Designing a small binder against the phosphatase SixA

A surface made largely of loops and polar side chains poses a chemical problem: a binder must replace the water around those groups while finding enough nonpolar surface to bury. On this target, the phosphohistidine phosphatase SixA from Brevundimonas, the site combined such loops with helical patches and charges of both signs.

Target sequence: MRQLILMRHAQAVGAAPAGGDRERALSAAGRAEAVRIGQALKARGVRPDLAMVSAARRTRETWTGVAEGLTLDPEPSWLEVDPALYNADARVLRGQVESAENRCETLILIAHNPGIHQLAFELLSDGGASDQILDRVRTGFAPATAAVFQVDAAGRCTYDGILLPDEAKRS

Starting binder, a 65-residue miniprotein: QSRRSKKDRKLKERFRAEQLFQKAYQYYENNPGFAKAGITIEEFAKAFFKSHGYPYEDYDFDDWF

Computed backbone of the complex, before any changes:
Amino acid sequence: MRQLILMRHAQAVGAAPAGGDRERALSAAGRAEAVRIGQALKARGVRPDLAMVSAARRTRETWTGVAEGLTLDPEPSWLEVDPALYNADARVLRGQVESAENRCETLILIAHNPGIHQLAFELLSDGGASDQILDRVRTGFAPATAAVFQVDAAGRCTYDGILLPDEAKRS
Amino acid sequence: QSRRSKKDRKLKERFRAEQLFQKAYQYYENNPGFAKAGITIEEFAKAFFKSHGYPYEDYDFDDWF
């Protein structure tokens, strides 16, 4: 692994359908957010070769939007949809990242707060992100936010940027 | 406490608040009477936070879905 993207699913509808929380869809705004993040990743030269995605509808739909923005097939053979990532804590998410270290060059992991927020903060802090970035992430990890890391041969993550879905609302 | 310890405590409080919201959502989902009574998840989460001593005014729940 040389690159890691930690991403929270895009904005979902608040009301659960008959299938419950797991089946909450993205809002129209959330679908657009996911595509914009995919486009921003493409502009940075990011090309995932492993996607690990929570089995929730909102995380799966986020991946579809990101793949569209990346101009990738949304259902590649290397897409892993995993129930264990649904509302997983940071420890579980970190274990999944570690399990992927020898299976890909570029991992995107799409999951939920608080676990993805906590893991992103831990890696940003250990990876040399500025105090300004750390203070921003300390207060929240908004829907569709993606943290980007370079990964060395020892598996150490270095901060390489943060992508927000709405450039006009980031300041 | 040091400034670093104060920042660490604020971070832990934020993660606890995010966990509390997930609990509020689960409680609301498991009790369909709230929705039938016209109570939104946002209204319920506000009341749930207040009952647990977390000020609702400090959080924008639109970012929590």

All structures and outcomes here were computed by prediction, not measured. Each round was compared with the template, the best design up to that point. Substitutions were always in the binder, whose first helix and tail initially faced the target.

Round 1 made three substitutions: K to I at position 10, E to D at 18 and F to L at 65. Predicted binding declined sharply, and the variant could not be placed reliably. In the template, K10 had no steady contact, while the tail's F65 rested on target G14. Binder E18 lay against target N113, P114 and H117 and hydrogen-bonded to H117, a reach the shorter aspartate may have lacked.

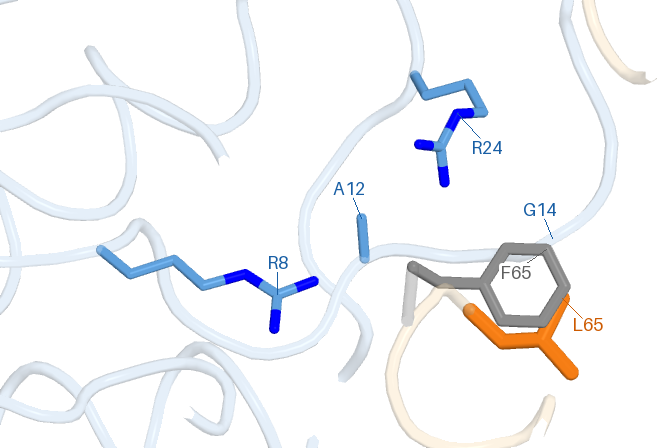
F to L at position 65 near target R8, G14 and R24, with the old side chain gray, the new one orange and target residues blue. These views use one predicted model apiece and draw its polar contacts as dashes; a bond that most other predictions lack is treated as absent in the text.

Round 2 grafted on R to N at position 14 and I to L at 41, greatly loosening the modelled grip. Binder R14 had lain along target T139 and hydrogen-bonded to its backbone, whereas I41, in the third helix, only grazed target G14. No dependable complex emerged to show which change mattered.

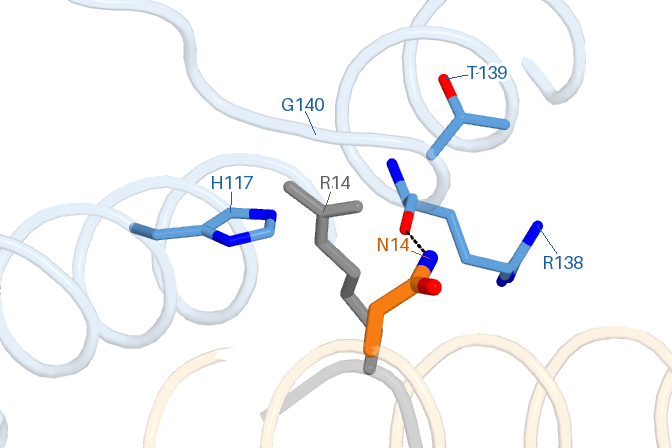
R to N at position 14 beside target R138, T139 and G140.

Round 3 checked R to N at position 14 with Y to V at 25, a large predicted downgrade that left the binder's placement uncertain. Binder Y25 had touched target A16, D21 and R24, hydrogen-bonding to R24 and the backbone of G14 and A16. Valine has neither that ring nor its hydroxyl.

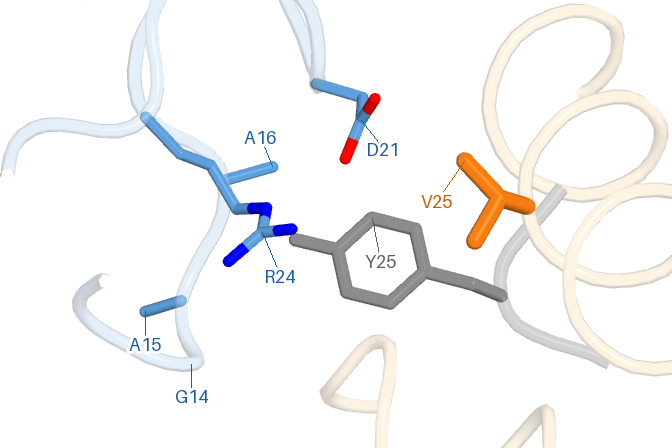
Y to V at position 25 among target G14, A16, D21 and R24.

With F to L at position 15, W to M at 64 and F to L at 65, round 4 was predicted to bind much more tightly. Binder L15 kept the old ring's contacts with target H117 and Q118. In the tail, M64 made a backbone hydrogen bond with target R8, which tryptophan had only brushed, and L65 stayed on target G14 while adding a backbone hydrogen bond with R24. Binder K7 gained one with target R138, and K10 reached T139. Smaller side chains may have let the binder settle, though no single substitution could be credited. This became the template.

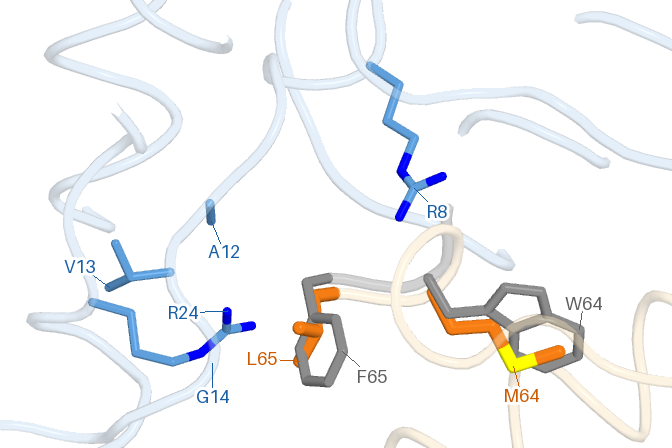
W to M at position 64 and F to L at 65 near target R8, G14 and R24.

Round 5 changed L to Q at position 11 and D to F at 63. Computed binding fell steeply, with no trustworthy arrangement. Binder L11 had nestled against target F121 and R138, a patch plausibly ill suited to a polar amide. Binder D63 had bonded to target R8 through backbone, so the side chain's role there was unclear.

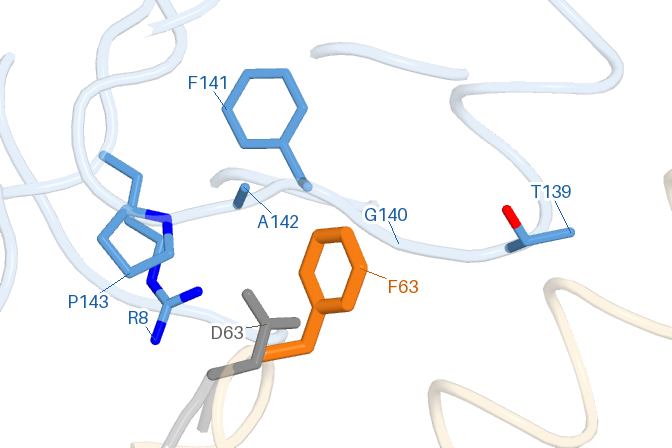
D to F at position 63, overlaid on the earlier design's pose, near target R8, F141 and P143.

Round 6 introduced Y to R at position 25, I to Y at 41 and L to R at 65, and the predicted hold weakened greatly. Binder I41 and L65 had both rested on target G14, and Y25 and L65 both met target R24. The new arginines may have been repelled by R24, but the model was too uncertain to tell.

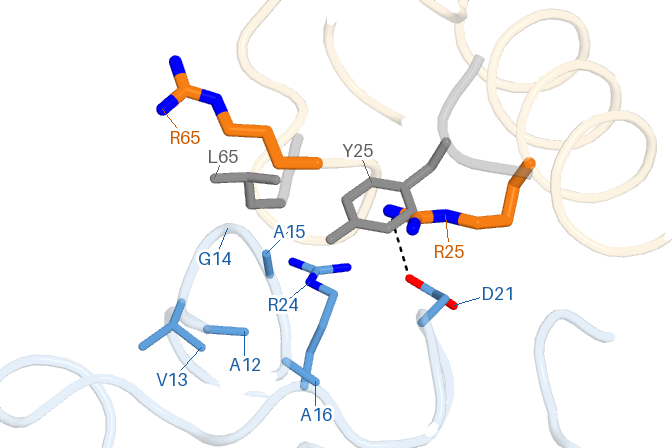
Y to R at position 25 and L to R at 65 around target G14, D21 and R24.

Round 7 tested K to L at position 10 and E to I at 18, which looked far worse computationally and gave no settled complex. Binder K10 had leaned on target R138 and T139. At 18, isoleucine could not have supplied glutamate's hydrogen bond to target H117.

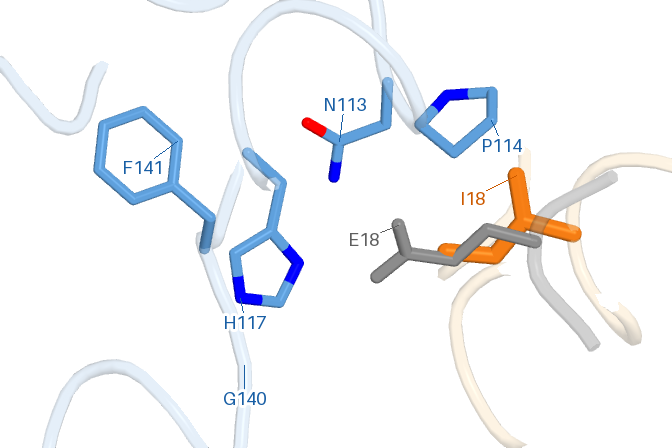
E to I at position 18 facing target N113, P114 and H117.

Round 8, carrying E to T at position 18, Q to W at 19 and L to W at 65, was expected to bind far more loosely. Its position was unresolved. Threonine shortened the side chain facing target H117, while the tryptophans added bulk where binder Q19 had skimmed target P114 and L65 had met G14.

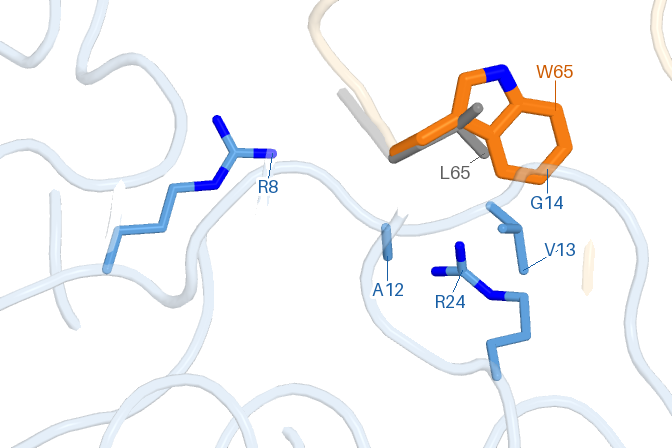
L to W at position 65 near target R8, G14 and R24.

Round 9 exchanged E to Q at position 18 and Q to E at 22, and predicted binding dropped sharply. Binder Q18 still touched target N113 and P114 but lost H117, although L15 gained contact with P114. Binder E22 gave up glutamine's hydrogen bond to target N87 and sat near the like-charged D21. Both the lost bonds and repulsion may have contributed.

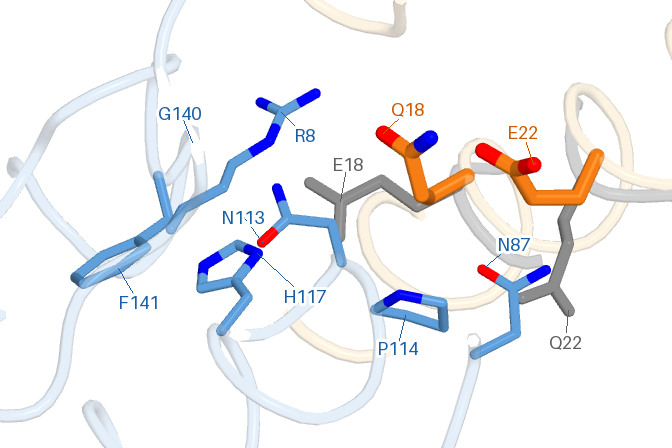
E to Q at position 18 and Q to E at 22 near target N87, N113 and H117.

Grafting on R to N at position 14, Y to A at 25 and Q to E at 26 loosened the computed grip in round 10. Binder N14 hydrogen-bonded to the backbone of target R138 instead of T139. A25 lost tyrosine's hydrogen bonds and barely reached target D21, while position 26, previously without a steady partner, just brushed target N87. The contacts did not explain why this loss was milder than in round 3.

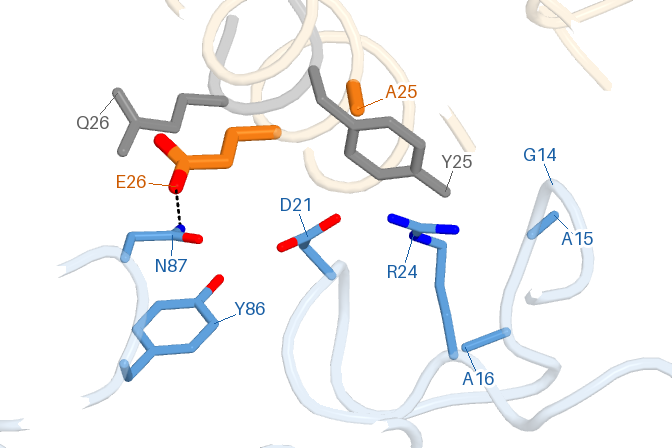
Y to A at position 25 and Q to E at 26 near target D21, R24 and N87.

Round 11 checked K to I at position 10 with Q to N at 22, a predicted upgrade. Binder I10 kept contact with target R138 but not T139, removing a positive charge beside that arginine. The shorter N22 left target N87 and hydrogen-bonded to the backbone of N113. Binder E18 also gained a hydrogen bond to N113, and L15 reached target P114. Either substitution could have helped, and both entered the template. With I10 and L65 now each part of an improved design, aspartate at 18 became the likeliest culprit in round 1.

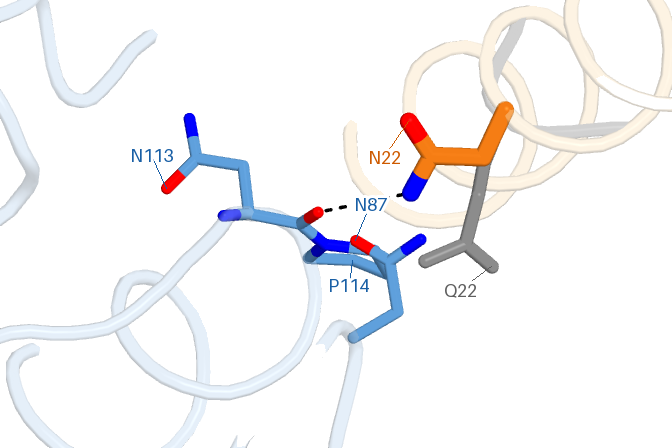
Q to N at position 22 near target N87, N113 and P114.

With K to N at position 7 and E to P at 18, round 12 was modelled as binding far more weakly, in no definite orientation. Asparagine could not keep binder K7's salt bridge with target D135. Proline could not reproduce E18's hydrogen bonds to target N113 and H117, and tends to disrupt helices.

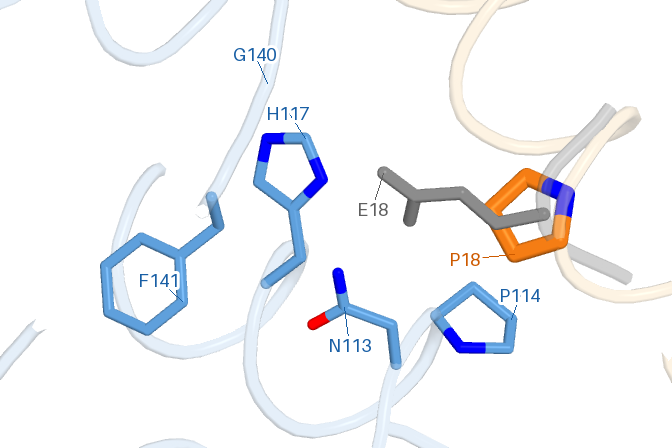
E to P at position 18, overlaid on the earlier design's pose, near target N113, P114 and H117.

Round 13 changed L to A at position 11, Y to F at 25 and L to T at 65. Expected binding declined heavily, without a reliable structure. The substitutions trimmed the nonpolar surface facing target F121 and G14, and removed the hydroxyl available to the backbone of target G14 and A16.

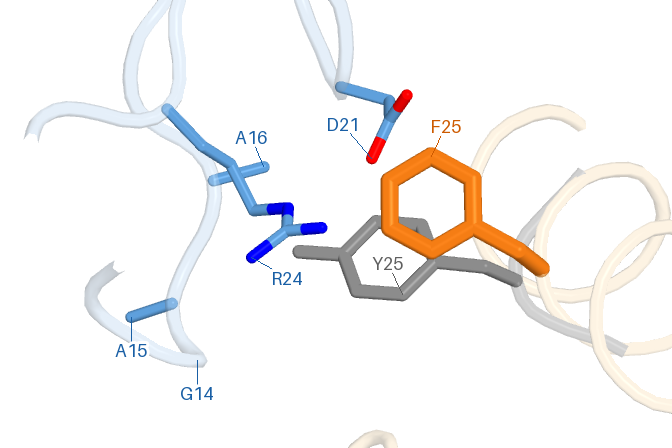
Y to F at position 25, overlaid on the earlier design's pose, near target G14, A16 and D21.

Round 14 brought in E to R at position 18, Q to A at 19 and I to M at 41, greatly weakening the predicted grip and leaving the placement doubtful. Binder Q19 had rested on target P114, and I41 had only a glancing contact with G14. Reversing the charge beside target H117 seemed the most disruptive step.

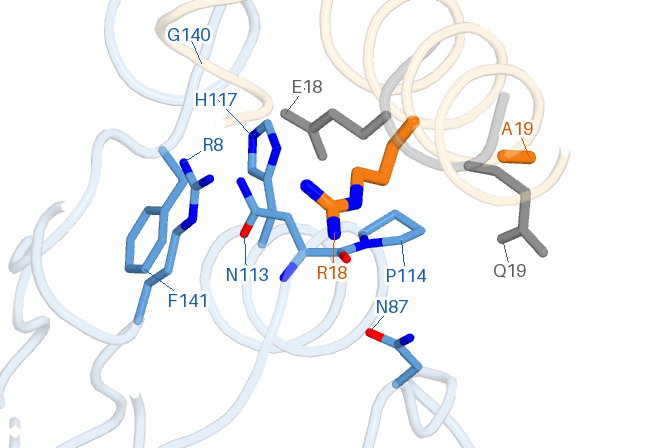
E to R at position 18 and Q to A at 19, overlaid on the earlier design's pose, near target N113, P114 and H117.

Round 15 tested K to Q at position 7, R to H at 14 and E to Y at 18, a large computed downgrade. Binder Q7 stayed on target R138, shedding the like-charge pairing but also the salt bridge with D135. H14 touched target T139 and bonded to its backbone, but lacked arginine's contact with G140. Y18 kept target N113 and P114 but, like glutamine earlier, lost H117.

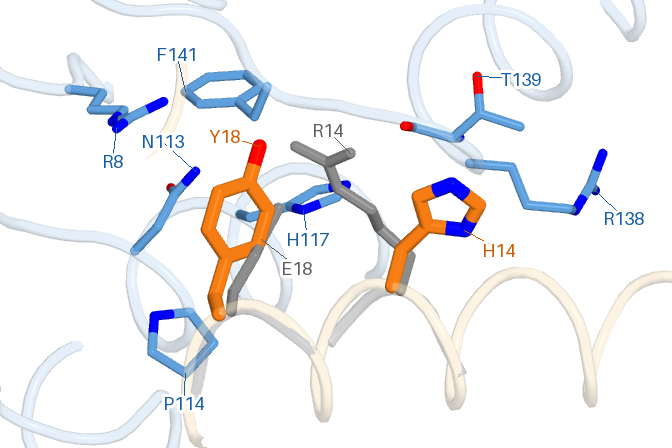
R to H at position 14 and E to Y at 18 near target N113, H117 and T139.

Round 16, with E to F at position 18 and D to R at 62, was predicted to bind much more loosely and could not be positioned with confidence. Phenylalanine offered no side-chain hydrogen bonds to target N113 or H117. Binder D62 had only skirted target P143, so its contacts said little about the charge reversal.

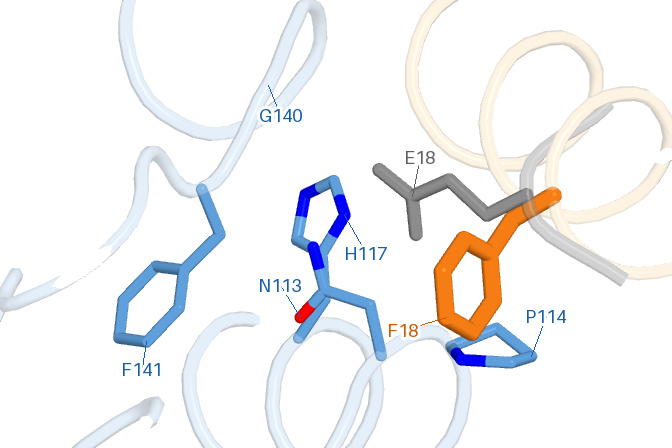
E to F at position 18, overlaid on the earlier design's pose, near target N113, P114 and H117.

The best design was that of round 11, combining I10, L15, N22, M64 and L65. Its interface was modelled confidently, and its predicted binding far exceeded the starting binder's.

Final sequence: QSRRSKKDRILKERLRAEQLFNKAYQYYENNPGFAKAGITIEEFAKAFFKSHGYPYEDYDFDDML

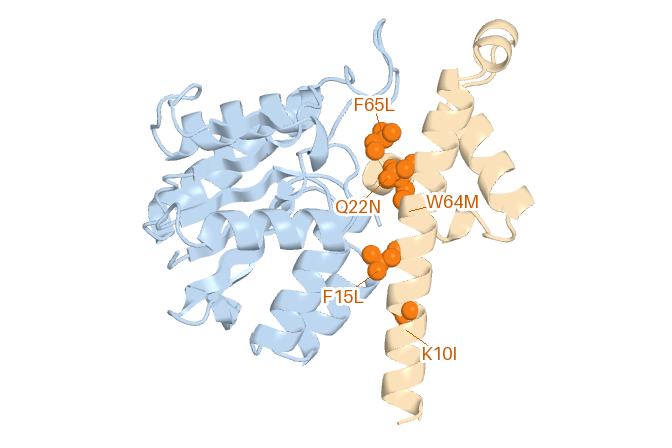
The whole final complex, with the target pale blue, the binder pale orange and side chains differing from the start as orange spheres.

The predictions favored a first helix with glutamate at 18, bonding to target N113 and H117, and tyrosine at 25, bonding to the loop backbone at G14 and A16. They favored aliphatic side chains at 10, 11 and 15 against target R138, F121 and the P114 to Q118 patch, lysine at 7 for D135, arginine at 14 along T139, and a short amide at 22. In the tail, M64 and L65 were preferred, with backbone bonds tying the tail to target R8 and R24. Variants that replaced E18, Y25, L11, K7 or R14, put an acid at 22, or put arginine or tryptophan at 65 all fared worse. Since substitutions always came in groups, these preferences remained inferences, with the most repeated support for keeping E18 and Y25.